The starting design was a nanobody set against a mostly helical surface of its target, a DUF86 domain-containing protein from Rufibacter. Every structure and every effect on binding described here was predicted by computation, not measured. Residues are numbered sequentially along each chain, not by an antibody scheme.

Starting nanobody: QVQLVESGGGLVQAGGSLRLSCAASGSSISDSDMGWYRQAPGKQRELVATIIGADIKAYADSVKGRFTISRDNAKNTVYLQMNSLKPEDTAVYYCRHILYVNGPYYYYWGQGTQVTVSS

Target: MRNKQGDVQRLQHIADAISDIEAFTKGVTFDSFSSNRMMVLACVKCFEIIGEAAGHLSEETKAEYTSIDWRNVKAFRNLMVHEYFKVSDRLVWQIIESNLPDLKRVVAKAIAALNTNLD

In silico complex, binder last:
Amino acid sequence: MRNKQGDVQRLQHIADAISDIEAFTKGVTFDSFSSNRMMVLACVKCFEIIGEAAGHLSEETKAEYTSIDWRNVKAFRNLMVHEYFKVSDRLVWQIIESNLPDLKRVVAKAIAALNTNLD
Amino acid sequence: QVQLVESGGGLVQAGGSLRLSCAASGSSISDSDMGWYRQAPGKQRELVATIIGADIKAYADSVKGRFTISRDNAKNTVYLQMNSLKPEDTAVYYCRHILYVNGPYYYYWGQGTQVTVSS
Repeated sequence: MRNKQGDVQRLQHIADAISDIEAFTKGVTFDSFSSNRMMVLACVKCFEIIGEAAGHLSEETKAEYTSIDWRNVKAFRNLMVHEYFKVSDRLVWQIIESNLPDLKRVVAKAIAALNTNLD
Repeated sequence: QVQLVESGGGLVQAGGSLRLSCAASGSSISDSDMGWYRQAPGKQRELVATIIGADIKAYADSVKGRFTISRDNAKNTVYLQMNSLKPEDTAVYYCRHILYVNGPYYYYWGQGTQVTVSS
């Protein structure tokens, strides 16, 4: 079980991957997204990074930020295993629209809290 | 041995409702990737609905707003609530379980349940 010491780095990896997804999809409609296989796969790779980093977060950190269901975030690492049809692109797009904003906010809050360095 | 048994299909009038069940044995479906597919005569099998992680759900465009996937972890069962049924929903409906075992993925399919929607 990983301790709190490495959580800032893991959260920063999540934040960076979210920023990449946002940059890739800025101004993009779902129709454009689903027609651009490279963009879809790039976003899926970013979600793999997010899910892997979330899976290594300490139980202490996850218990502090329960507005995020970390089981869902961990599941992002397996998005590539879904069939590569329109429904799979729809799932990825839904996660971008519906889950990413709250995760971004919580991750930023968690990084700020850990950086205050008050034992 | 993993087994999936679908039930709840039948004949229903257009505008009616059915609830499909997929009881799993031999593997826990908690936080796993579960899905419903359907196949009409002469057509390819298509994804209808999927659920991943704790509660992330996605739907084919043709059923969104009418169908709801859900999971009861205590009963090891996945459901598909089908409302406002149309004749074009007529198909054999299959449950699918994806089991992730530290690398390889295993796909398990049920036997299917027939849904027939008359006009």

CDR2 supplied much of the interface. Its Thr50, Ile52 and Ala58 gathered around target Leu91, Ala54 rested on target Arg71, and Ile56 lay against target Asn72, Phe76 and Ile95. Hydrogen bonds tied binder Ala54 and Asp55 to target Asn72, and the backbone of binder Lys57 to target Gln94. In CDR1, Asp31 formed a salt bridge with target Arg71, and Asp33 hydrogen-bonded to target His82. Framework Leu47 and Asp61 met target Val87 and Arg90, respectively, while Tyr105 of CDR3 touched target Val81.

The first design changed the binder's aspartate 31 to glutamine and aspartate 33 to valine. The modelled interaction got much weaker, and no reliable pose emerged. Glutamine lacks the charge for the salt bridge to target Arg71, and valine's side chain cannot hydrogen-bond to target His82. Either loss may have mattered.

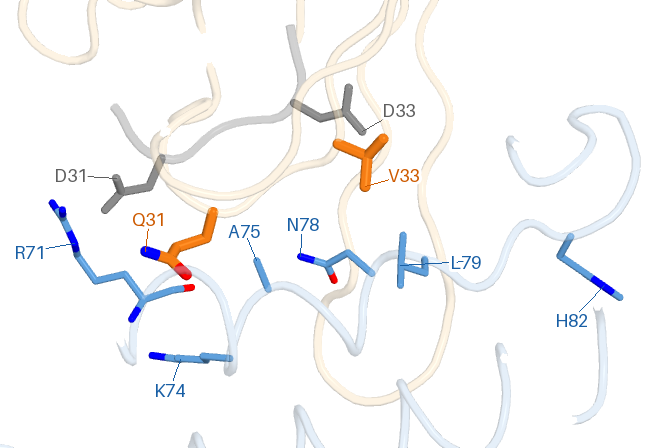
Aspartate 31 to glutamine and aspartate 33 to valine, with old side chains gray, new ones orange, and target residues, including Arg71 and His82, blue. These views use one predicted model apiece and draw its polar contacts as dashes; the text goes by what most predictions agree on, which may be fewer bonds.

Changing aspartate 33 to glycine alone was computed to be unfavorable. The nanobody's placement became uncertain, plausibly because no side chain remained to lean on target His82 and hydrogen-bond to it.

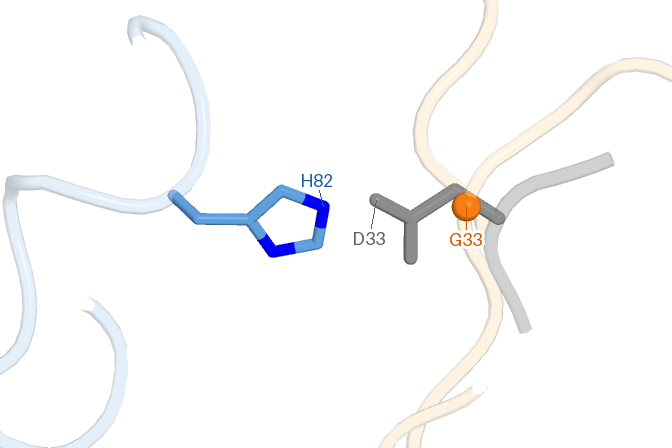
Aspartate 33 to glycine, beside target His82.

With glycine 53 to asparagine and alanine 58 to methionine, the modelled interaction became far weaker. Gly53 had grazed target Arg71, Asn72 and Ala75, so a side chain there may have crowded the helix. That could not be separated from the effect of methionine, and no dependable pose resulted.

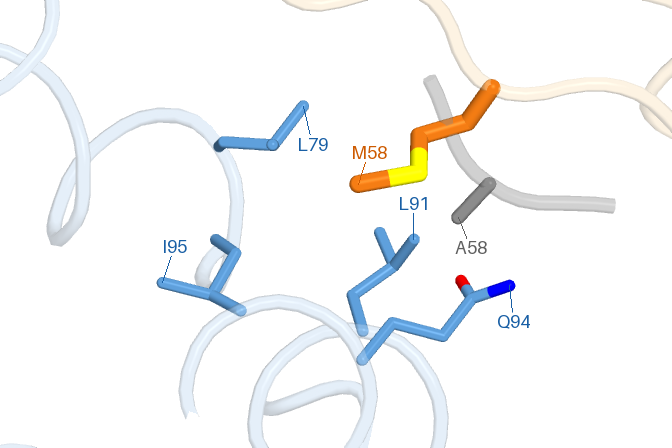
Alanine 58 to methionine, near target Leu79, Leu91, Gln94 and Ile95.

Glycine 53 to serine, isoleucine 56 to alanine and tyrosine 100 to lysine were together computed to be unfavorable, and the pose was unresolved. Shortening Ile56 probably sacrificed hydrophobic contact with target Phe76 and Ile95, though the other edits may have contributed.

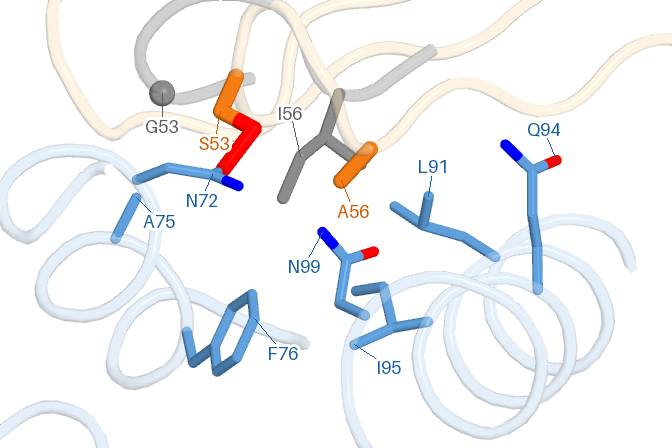
Isoleucine 56 to alanine and glycine 53 to serine, near target Asn72, Ala75, Phe76 and Ile95.

Glycine 53 to leucine, on its own, made the modelled interaction much weaker and left no clear placement. Glycine's faint contacts evidently did not signal room to fill: the loop may need its smallness or its backbone flexibility.

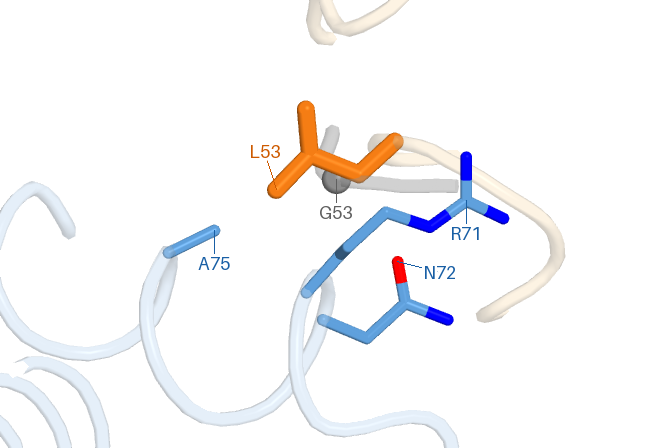
Glycine 53 to leucine, facing target Arg71, Asn72 and Ala75.

The next design paired aspartate 33 to serine with alanine 58 to proline and was computed to be strongly unfavorable. No trustworthy pose was available to explain it. Serine may fall short of target His82, while proline could distort the backbone beside target Leu91.

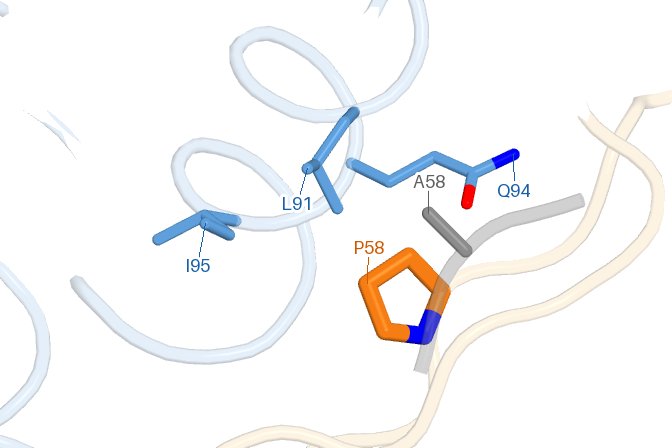
Alanine 58 to proline, near target Leu91, Gln94 and Ile95.

After threonine 50 to serine and tyrosine 105 to lysine, the modelled interaction got weaker. Serine, a methyl group smaller, only brushed target Leu91. Lys105 lay against target Met80 instead of Val81, and binder Tyr107 joined it there. Binder Asp33 also lost its hydrogen bond to target His82, suggesting a disturbance beyond the edited sites.

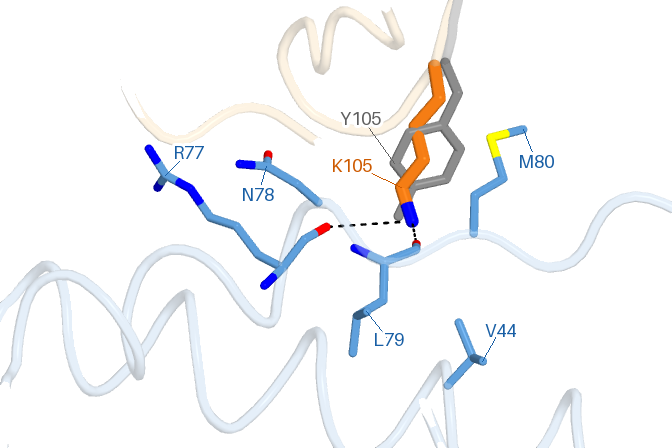
Tyrosine 105 to lysine near target Arg77, Asn78 and Met80, with the old binder laid onto the new pose.

Aspartate 55 to leucine was computed to be very unfavorable, and the nanobody found no convincing position. Leucine's side chain cannot hydrogen-bond to target Asn72, so the edit probably removed a polar anchor.

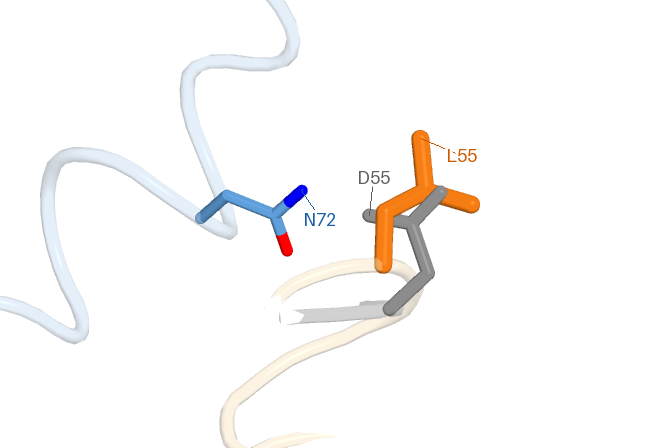
Aspartate 55 to leucine, beside target Asn72.

Alanine 54 to phenylalanine with arginine 96 to tyrosine was computed to be favorable, replacing the start as the best design so far. Phe54 kept the contact with target Arg71 and the backbone hydrogen bond to target Asn72, and also reached target Asp69. Binder position 96 went from no lasting contact to a faint one with target His82. The broader surface of Phe54 is a possible explanation, but the edits were not separated.

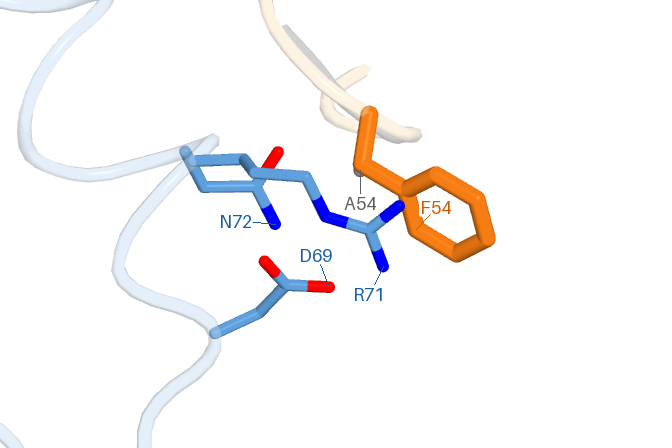
Alanine 54 to phenylalanine, near target Asp69, Arg71 and Asn72.

On that background, alanine 58 to phenylalanine, tyrosine 96 back to arginine and proline 104 to serine made the modelled interaction stronger, and all three were carried forward. Phe58 covered target Arg90 as well as Leu91, Arg96 rested on target Phe85, and position 104 still made no lasting contact. Added packing may have outweighed some costs: binder Phe54 slipped off target Asp69, and binder Asp55 came close to that like charge.

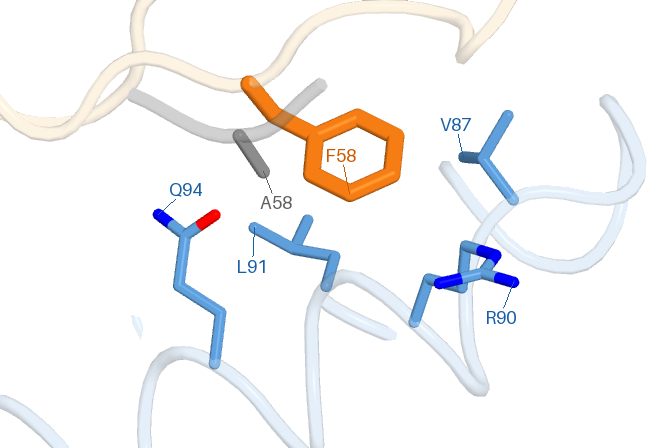
Alanine 58 to phenylalanine, near target Val87, Arg90 and Leu91.

Aspartate 33 to tyrosine and isoleucine 98 to leucine left the modelled interaction far weaker than in the best design so far. Leu98 kept target Val81 and added Asn78, but binder Tyr105 lost both. Tyr33 merely grazed target Asn78 and Leu91, giving up the hydrogen bond to target His82, a plausible part of the decline.

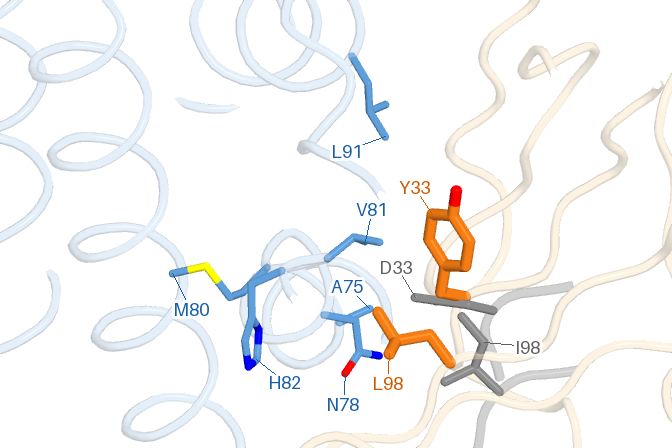
Aspartate 33 to tyrosine and isoleucine 98 to leucine, near target Asn78, Val81 and His82.

Threonine 50 to leucine was computed to be favorable and gave a new best design so far. Threonine had by then only skimmed target His82, whereas the longer, nonpolar leucine settled against it, probably filling a gap. Binder Phe54 regained target Asp69, and binder Arg45 met target Phe85 as binder Tyr107 left it.

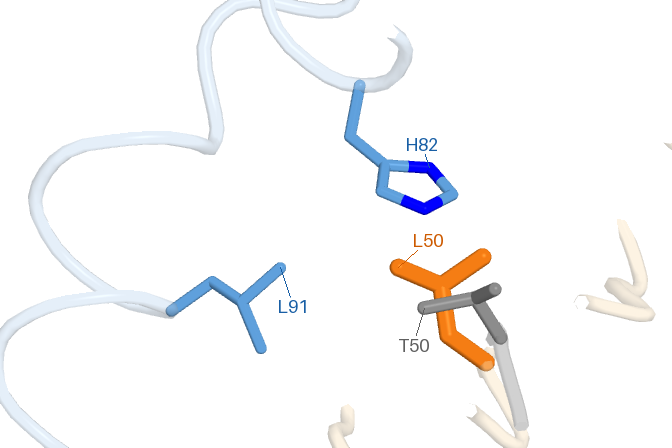
Threonine 50 to leucine, near target His82 and Leu91.

With phenylalanine 54 to serine, the modelled interaction got weaker. Serine added hydrogen bonds to target Asp69 and Asn72, but the ring's packing against Asp69 disappeared, and binder Ile52 lost target Leu91. Broad contact seemed to be worth more here than extra hydrogen bonds, which must compete with water.

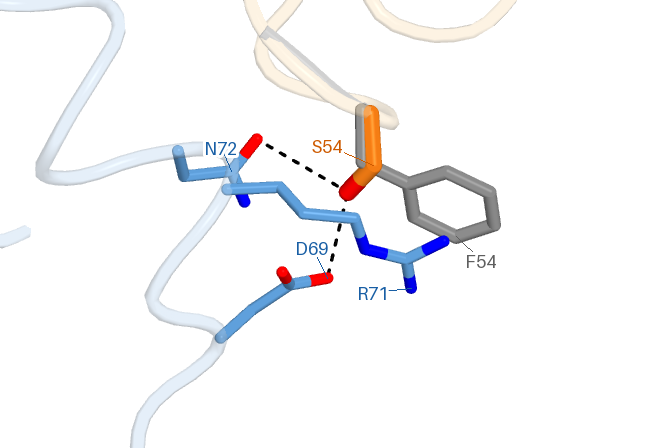
Phenylalanine 54 to serine, near target Asp69, Arg71 and Asn72.

A design combining glycine 53 to leucine, phenylalanine 58 to tryptophan and tyrosine 105 to phenylalanine was computed to be strongly unfavorable, with no reliable pose. Leu53 had already been damaging alone and could account for this. Tryptophan may also have been too bulky, and Phe105 lacked the hydroxyl that likely bonded to target Asn78.

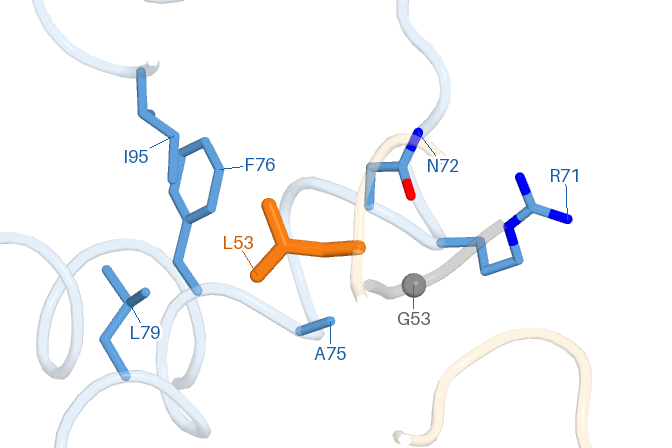
Glycine 53 to leucine, near target Arg71, Asn72, Ala75 and Phe76.

Aspartate 33 to glutamate, isoleucine 98 to aspartate and tyrosine 107 to lysine weakened the modelled interaction. Glu33 kept the hydrogen bond to target His82 but no longer packed against it. Asp98 lost isoleucine's contact with target Val81, and Lys107 lost tyrosine's faint one, suggesting that charges suited this nonpolar spot poorly.

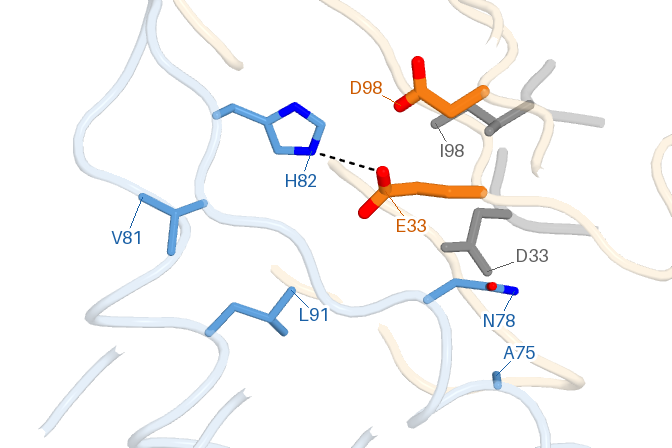
Aspartate 33 to glutamate and isoleucine 98 to aspartate, near target Asn78, Val81 and His82.

Changing aspartate 33 to glutamate, isoleucine 52 to methionine and phenylalanine 58 to aspartate was computed to be highly unfavorable. The pose was too uncertain to show why. A small, charged aspartate would probably replace the ring's contacts with target Val87, Arg90 and Leu91 poorly, though any of the edits could have contributed.

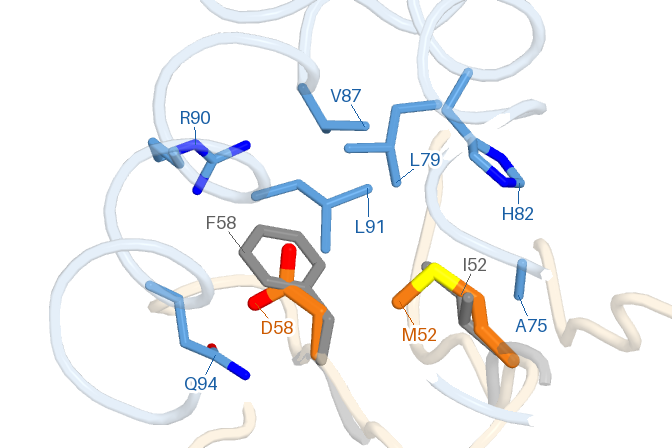
Isoleucine 52 to methionine and phenylalanine 58 to aspartate near target Val87, Arg90 and Leu91, with the variant laid onto the earlier design's pose.

The best design overall carried threonine 50 to leucine, alanine 54 to phenylalanine, alanine 58 to phenylalanine and proline 104 to serine. Its modelled interaction was far stronger than the starting design's, and its interface was confidently predicted.

Final nanobody: QVQLVESGGGLVQAGGSLRLSCAASGSSISDSDMGWYRQAPGKQRELVALIIGFDIKFYADSVKGRFTISRDNAKNTVYLQMNSLKPEDTAVYYCRHILYVNGSYYYYWGQGTQVTVSS

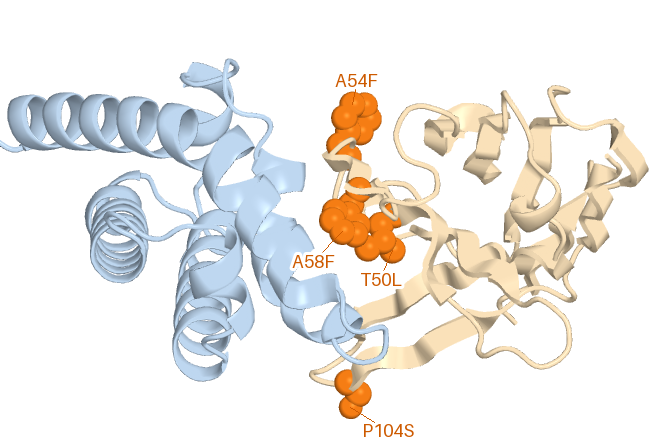
The whole final complex, with the target pale blue, the binder pale orange, and side chains that differ from the start as orange spheres.

For this target, the predictions favored hydrophobic packing built around preserved polar anchors. The packing came from binder Leu50 on target His82, Phe54 on target Asp69 and Arg71, and probably Phe58 across target Val87, Arg90 and Leu91, although that edit was never tested alone. Binder Ile52, Ile56, Ile98 and Tyr105 supplied further nonpolar surface against target Leu91, Phe76 and Val81. The anchors were binder Asp33, bonded to target His82, and binder Asp55, bonded to target Asn72. The predictions argued against replacing either aspartate, giving Gly53 a side chain or shrinking Phe54 to serine, and, less certainly, against putting charges at binder positions 58, 98 and 105.